# Reading a Binder Against a Clostridial ArsR-Family Regulator

One exposed phenylalanine gives this site its character: a broad, greasy ring on a target surface otherwise rich in lysine. The target is an ArsR family transcriptional regulator from Clostridia, possibly shown as a single domain; proteins of this family typically bind DNA and switch genes on or off.

Target sequence: MDKKELIAKYKERPITGGVFRITNTKNGKYLLGSGIDMKGSKNLFDFSVSTNSCFHLKLKKDWDLYGAKAFEFDVLDEIEKEPDQETKSFAEDLKILEQMWRERLGGDEY

Starting binder, a 66-residue minibinder: HISKKELIREIKEFVEVYEEEGEPHSKRFGLKLIRMFENAPDEAVEKDFSLDDVMTMIANADPNDQ

Backbone model:
């Protein structure tokens, strides 16, 4: 398979992006984020728990203090990416959606 | 099921494709995954990642996420 075909193969796979929240269940603080590939975002969170290695700088201090088990991952909203939409444009849409959720949630954000 | 060694090898080969195609955010993300996986136990990597899911993550890396 030539190199352009390989890239196209994985870019053409259906992906769902969205807004996620990682909540510290011990103090109620949360991190809000967006991901172009929500399955990937969940996989990374699960990996951080599996390795006890926090990948979010804002959480690192509380991760070390409360432990990985204190944190929970929630999907707040999802958007299926259109096949012909550029990744940068999709990322921009998701940032807008993330900000709308930030305004809705309020509270003690990391 | 893919072993951690085989997964890292596949990522390295995929990153080489992006070096030639000029998409630096995908290359950078792929290299980050390699580093993360090299520093983790085999069992954790193999539990949480499949080849196709990793390649999809790299191909759709956020150009604004650094």
């Amino acid at each position: 398979m030539d190199k352009k075909e390989l890239i196209a193969k994985y870019k053409e796979r259906p992906i769902t992006g969205g807004v996620f929240r990682i909540t510290n269940t011990k103090n109620g603080k949360y991190l809000l984020g967006s991901g172009i590939d929500m399955k990937g975002s969940k996989n990374l969170f699960d990996f951080s728990v599996s390795t006890n290695s926090c990948f979010h700088l804002k959480l690192k201090k509380d991760w070390d203090l409360y432990g990985a088990k204190a944190f929970e991952f929630d999907v707040l909203d999802e958007i299926e990416k259109e096949p012909d939409q550029e990744t940068k444009s999709f990322a921009e849409d998701l940032k807008i959606l993330e900000q709308m959720w930030r305004e809705r949630l309020g509270g003690d954000e990391y | 099921h893919i072993s951690k060694k085989e997964l890292i090898r596949e990522i390295k080969e995929f990153v080489e494709v992006y070096e030639e195609e000029g998409e630096p955010h995908s290359k950078r993300f792929g290299l980050k995954l390699i580093r993360m996986f090299e520093n983790a136990p085999d069992e954790a990597v193999e539990k949480d990642f499949s080849l196709d899911d990793v390649m999809t993550m790299i191909a759709n890396a956020d150009p604004n996420d650094q």

That phenylalanine is F47 of the target. In the starting model, the binder's M36, F37, A40, A44, V45, D48 and F49 all touch it. Elsewhere, binder helix 1 lies along the target's K3, K4, L6, I7 and Y10, while helix 4 meets Y10, R13, K39, G40 and L44.

Every structure and every change in binding described here is computed; none has been measured. Each variant is compared with the reference, meaning the best design so far. A variant predicted to bind better becomes the new reference; otherwise the reference stays. Try answering each question before reading on.

1. May I ask whether E20Y on helix 1, together with P41G in the loop after helix 2, reduces how well the binder is predicted to hold the target?

Result: No, the predicted hold is essentially unaffected, and the reference stays. E20 packs against the target's K3 and forms a salt bridge with it; Y20 has no lasting target contact. P41 only grazes the target's T51, and G41 loses even that. Since the prediction hardly moves, this one salt bridge is probably not critical.

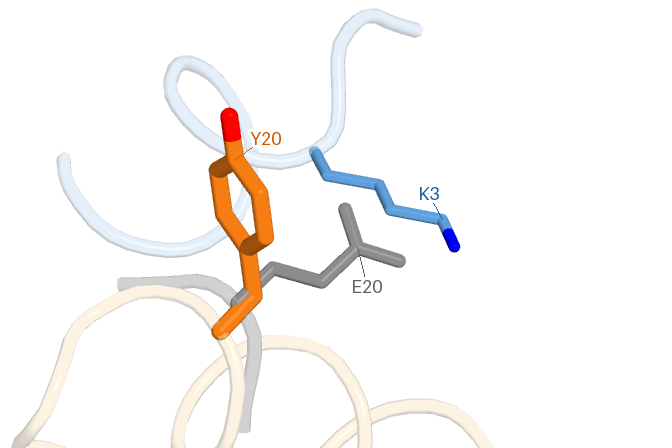
Close-up of E20Y, with the old side chain in gray, the new one in orange and the target's K3 in blue. These views use one predicted model apiece and draw its polar contacts as dashes; only those that persist from model to model count as bonds in the text.

2. Is the variant with F37I on helix 2 and A44P on helix 3 predicted to be the better binder here?

Result: No, it is predicted to be far worse, so the reference stays. I37 still packs on the target's F47, but P44 loses the contact A44 makes there. The whole pose shifts: A40 also leaves F47, and F14 leaves the target's Y10. Swapping an aromatic side chain for a smaller one may weaken the greasy contact, but the two substitutions cannot be separated.

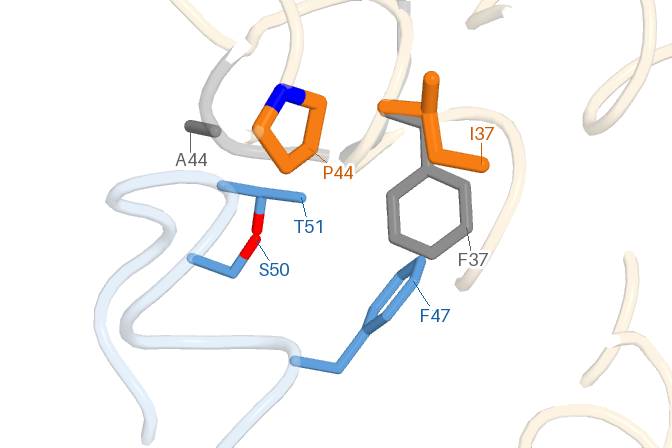
Close-up of F37I and A44P, with the old binder laid onto the new pose and the target's F47, S50 and T51 drawn.

3. True or false: L33Y on helix 2 and M57Y on helix 4 would cost the binder some of its predicted binding.

Result: False; predicted binding is retained at about the same level, and the reference is unchanged. Y33 brushes the target's L44 just as L33 does. M57 packs on the target's G40 and L44, whereas Y57 packs on D37, K39 and G40 and hydrogen-bonds to N43 and to the backbone of K39 and G40. Against those gains, F37 loses F47 and the backbone of D52 loses its hydrogen bond to R13. The gains and losses may roughly cancel.

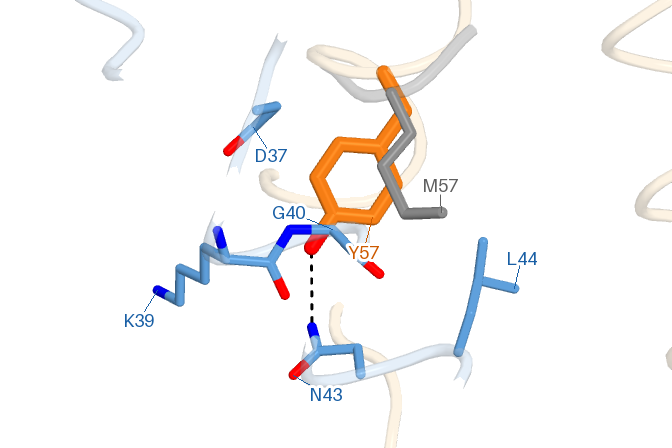
Close-up of M57Y, with the target's D37, K39, G40, N43 and L44 drawn.

4. We are deciding which designs to keep: should the variant with T56Q and A59Q, both on helix 4, be expected to bind worse than the reference?

Result: Yes, much worse by prediction, and the reference stays. T56 hydrogen-bonds to the target's R13, and A59 packs on its Y10. With both glutamines in place, the model settles on no reliable pose, so the new contacts cannot be read. Longer, polar side chains may fit poorly where A59 is small, though neither substitution is tested alone here.

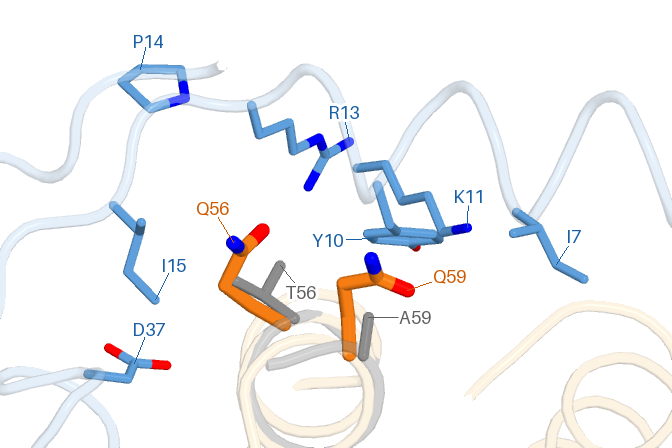
Close-up of T56Q and A59Q, with the target's I7, Y10, K11, R13, P14, I15 and D37 drawn.

5. Does pairing L33F on helix 2 with D42A on helix 3 weaken the binder's predicted grip?

Result: No, the predicted grip becomes firmer, and this variant becomes the new reference, carrying both substitutions forward. The contacts offer little explanation. F33 only grazes the target's L44, as L33 does, and residue 42 has no lasting target contact before or after. Elsewhere, E10 and E13 take over the salt bridge to K3 from E20, while M57 lets go of L44. Credit belongs to the pair, not to either member.

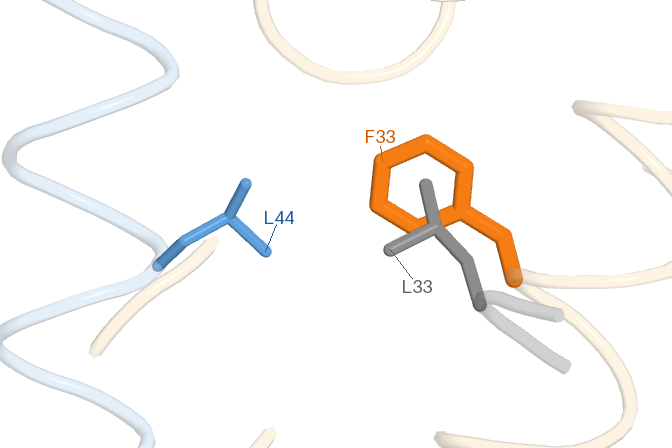
Close-up of L33F, with the target's L44 drawn.

6. Would you pick the variant with M36F on helix 2 and F49L in the loop after helix 3 as the better predicted binder?

Result: No, it is predicted to be far worse, and the reference stays. In the reference, M36 packs on the target's L44 and F47, and F49 packs on N43, L44 and F47. The variant yields no trustworthy pose, so what F36 and L49 do is unknown. Both positions serve the same greasy patch, and this test cannot say which change matters more.

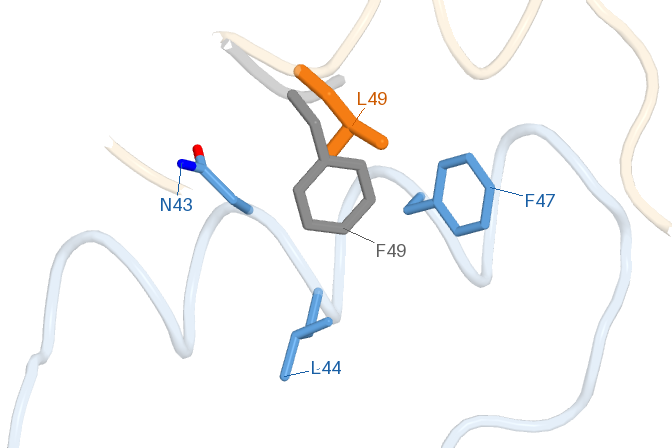
Close-up of F49L, with the target's N43, L44 and F47 drawn.

7. True or false: D53N on helix 4, combined with N64S in the loop near the binder's end, would cost predicted binding.

Result: True; the predicted loss is large, and the reference stays. D53 forms salt bridges with the target's R13 and K39, while N53 keeps neither and hydrogen-bonds to N43 instead. N64 packs on the target's K88, a contact S64 lacks. Losing a negative charge between two positive residues is a likely contributor, but N64S may also play a part.

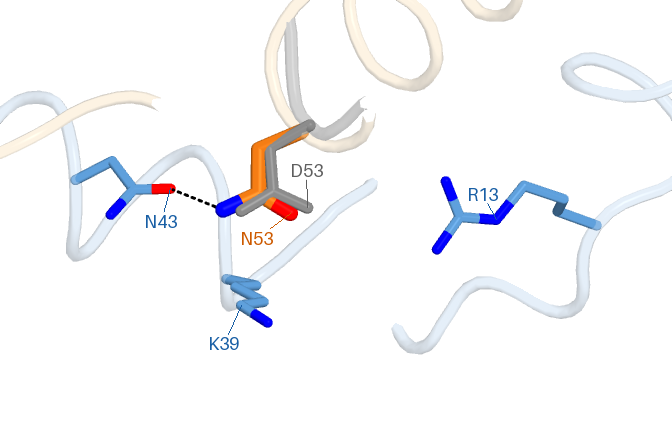
Close-up of D53N, with the target's R13, K39 and N43 drawn.

8. When choosing designs to keep, should we expect E21S on helix 1 to bind worse than the reference?

Result: Yes, it is predicted to be worse, and the reference stays. E21 packs against the target's K4 and forms a salt bridge with it; S21 has no lasting target contact. Nearby, the salt bridge to K3 passes from E10 and E13 back to E20. This substitution stands alone, so the lost charge pairing with K4 is a reasonable explanation.

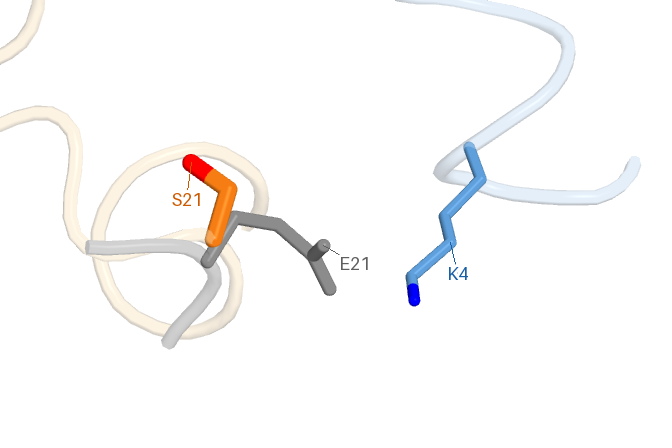
Close-up of E21S, with the target's K4 drawn.

9. Do V45W on helix 3 and A59Q on helix 4, taken together, reduce how well the binder is predicted to hold on?

Result: Yes, the predicted hold is greatly reduced, and the reference stays. V45 packs on the target's F47, and A59 on its Y10 and K11. With both substitutions the model finds no dependable pose. Added bulk at either position could be hard to fit, but the blame cannot be divided.

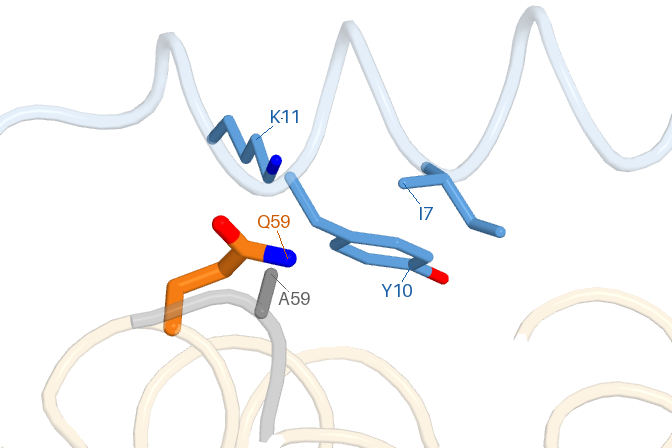
Close-up of A59Q, with the variant laid onto the earlier design's pose and the target's I7, Y10 and K11 drawn.

10. Is M36K, a single substitution on helix 2, predicted to give the better binder?

Result: No, it is predicted to be worse, and the reference stays. M36 packs on the target's L44 and F47; K36 keeps F47 but loses L44. On helix 1, E10 loses its salt bridge with K3 and E13 its packing there. A charged side chain probably suits this greasy patch less well than methionine does.

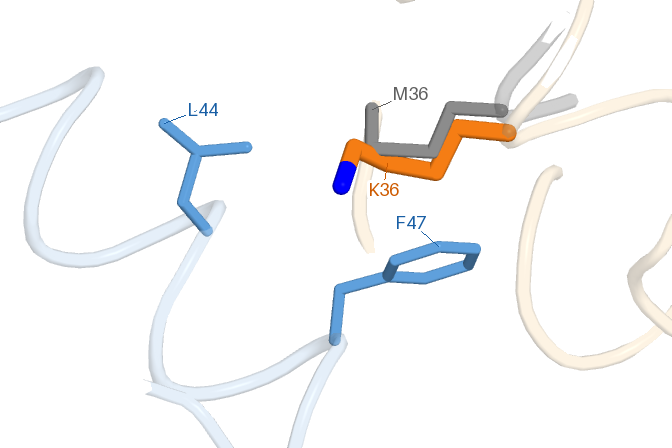
Close-up of M36K, with the target's L44 and F47 drawn.

11. True or false: L51Q, at the start of helix 4, would cost the binder some predicted binding.

Result: False; predicted binding stays about the same, and the reference is unchanged. Both L51 and Q51 merely brush the target's Y10, so there is little contact to lose. On helix 1, E20 replaces E10 and E13 as the partner of K3, another sign that these acids can share the role.

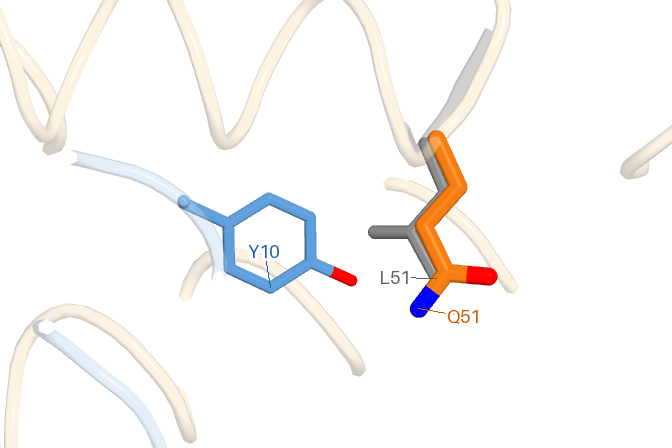
Close-up of L51Q, with the target's Y10 drawn.

12. Should F49I, made alone in the loop after helix 3, be expected to bind worse than the reference?

Result: Yes, far worse by prediction, and the reference stays. F49 packs on the target's N43, L44 and F47, while I49 keeps only F47. M57 picks up L44, but this does not rescue the prediction. The smaller side chain, lacking an aromatic ring, probably covers too little of the patch.

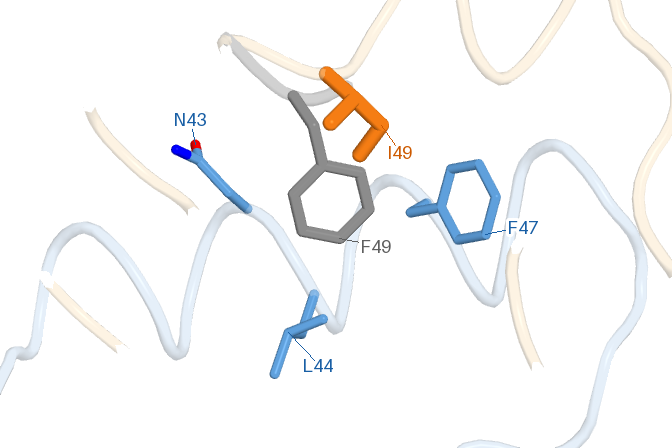
Close-up of F49I, with the target's N43, L44 and F47 drawn.

13. Does N60F, near the end of helix 4, reduce the binder's predicted hold on the target?

Result: No, the predicted hold is about the same, and the reference stays. N60 packs on the target's I15, while F60 reaches K11, I15, I36 and K81. Yet D53 stops packing on K39, A59 leaves Y10, and D52 trades its backbone hydrogen bond with R13 for a salt bridge. The new contacts may simply be offset by those lost.

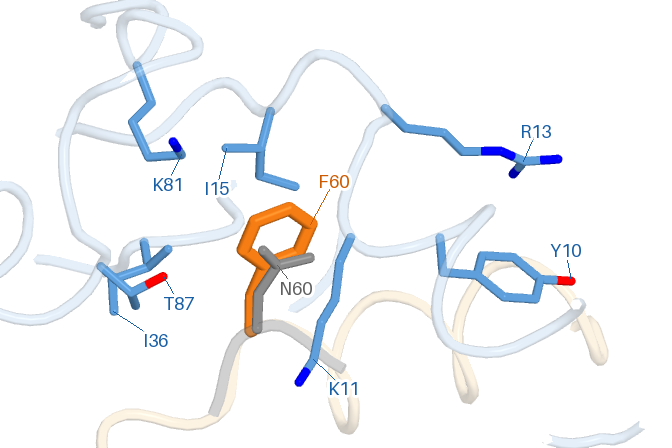
Close-up of N60F, with the target's Y10, K11, R13, I15, I36, K81 and T87 drawn.

14. Is the D48Y variant, changed at one position on helix 3, predicted to be the better binder?

Result: Yes, it is predicted to be better and becomes the new reference, so D48Y is carried forward. D48 hydrogen-bonds to the target's S50 and to the backbone of F47, but its negative charge sits close to that of D46. Y48 gives up those hydrogen bonds, packs on D46, F47 and S50, and gains a backbone hydrogen bond to N43. Relief from the like charges is a plausible reason.

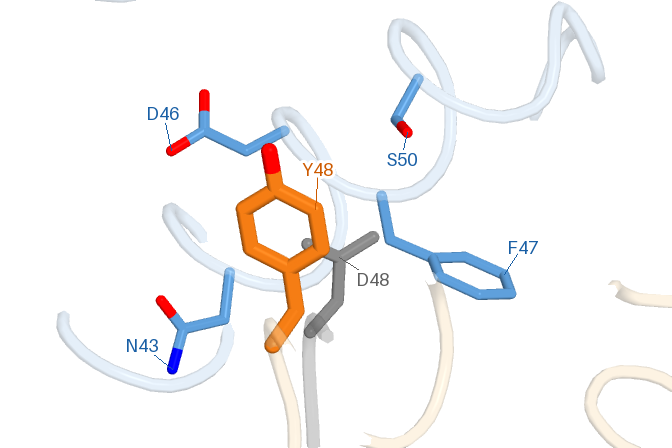
Close-up of D48Y, with the target's N43, D46, F47 and S50 drawn.

15. True or false: Y18W on helix 1 and T56W on helix 4 would together cost predicted binding.

Result: True; the predicted loss is large, and the reference stays. W18 packs on the target's I7 just as Y18 does. W56 packs on Y10, R13, I15 and D37 and hydrogen-bonds to the backbone of Y10, whereas T56 packs on and hydrogen-bonds to R13. Meanwhile, F14 leaves Y10 and F49 leaves N43. More contact at one position need not help if its bulk disturbs others, though the pair leaves the cause open.

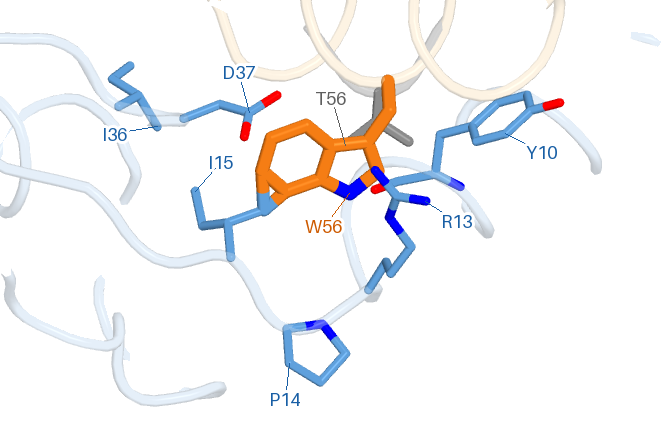
Close-up of T56W, with the target's Y10, R13, P14, I15, I36 and D37 drawn.

16. Should the variant with E10P on helix 1 and E23F in the loop that follows bind worse than the reference?

Result: No, it is predicted to bind about as well, and the reference stays. E10 forms a salt bridge with the target's K3, which P10 cannot make. Residue 23 has no lasting target contact either way. The salt bridge from E10 therefore seems dispensable, perhaps because other acids lie close by.

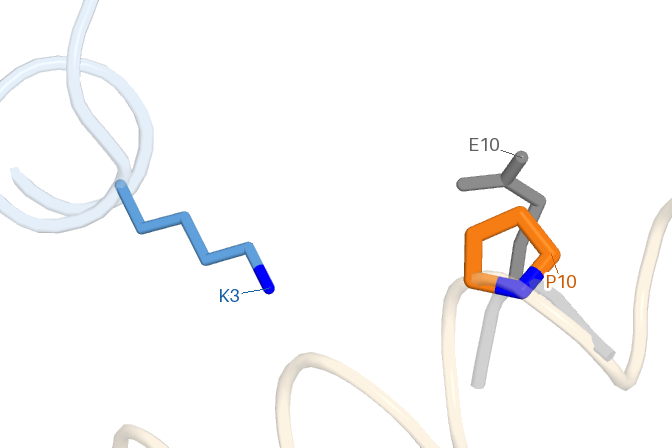
Close-up of E10P, with the target's K3 drawn.

17. Does F29L, a lone substitution on helix 2, loosen the binder's predicted hold?

Result: No, the predicted hold becomes firmer, and this variant becomes the new reference, with F29L carried forward. Neither F29 nor L29 has a lasting contact with the target, so the interface does not explain the gain.

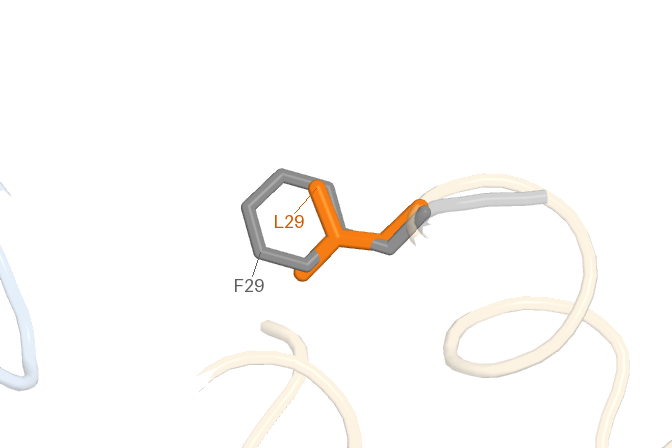
Close-up of F29L, with no target residue close enough to be drawn.

18. Is P41F, in the loop after helix 2, predicted to make the better binder?

Result: No, it is predicted to be far worse, and the reference stays. P41 only grazes the target's T51, and with F41 the model reaches no reliable pose. A large aromatic side chain may not fit here, whereas glycine, tried earlier alongside E20Y, is tolerated.

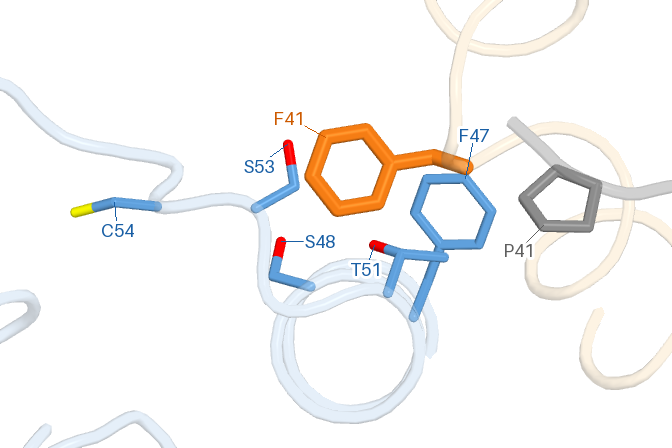
Close-up of P41F, with the variant laid onto the earlier design's pose and the target's F47, S48, T51, S53 and C54 drawn.

The best design therefore carries L33F, D42A, D48Y and F29L, and it is predicted to bind far better than the start.

Final binder: HISKKELIREIKEFVEVYEEEGEPHSKRLGLKFIRMFENAPAEAVEKYFSLDDVMTMIANADPNDQ

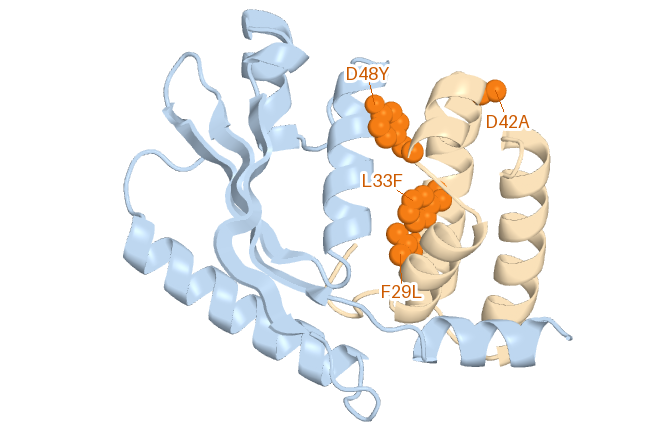
The whole final complex, with the target in pale blue, the binder in pale orange and the side chains that differ from the start shown as orange spheres.

## What this target wants from a binder

The predictions favor a greasy, well-fitted cover over the target's F47 and L44. F49 is the clearest anchor: isoleucine alone is predicted to be far worse, and leucine fails alongside M36F. At position 36, methionine is favored over lysine. A40, A44 and V45 complete the cover with small side chains; proline at 44 and tryptophan at 45 appear only in failing pairs, so caution there is sensible but unproven.

Around this patch, the target's lysines and arginine call for acids. E21 facing K4 is supported by a single substitution, and D53 facing R13 and K39 by a pair. K3 also attracts acids, but E10, E13 and E20 seem able to cover for one another. Near the target's own acid, D46, the predictions favor an uncharged aromatic: tyrosine over aspartate at position 48.

On helix 4, the predictions favor keeping T56 and the small A59, since every variant altering them fares far worse, though always in pairs. Positions 51, 57 and 60 look more forgiving. Avoid bulk at position 41. Finally, look beyond direct contacts: F29L, and the pair L33F with D42A, improve the prediction while hardly changing what those positions touch.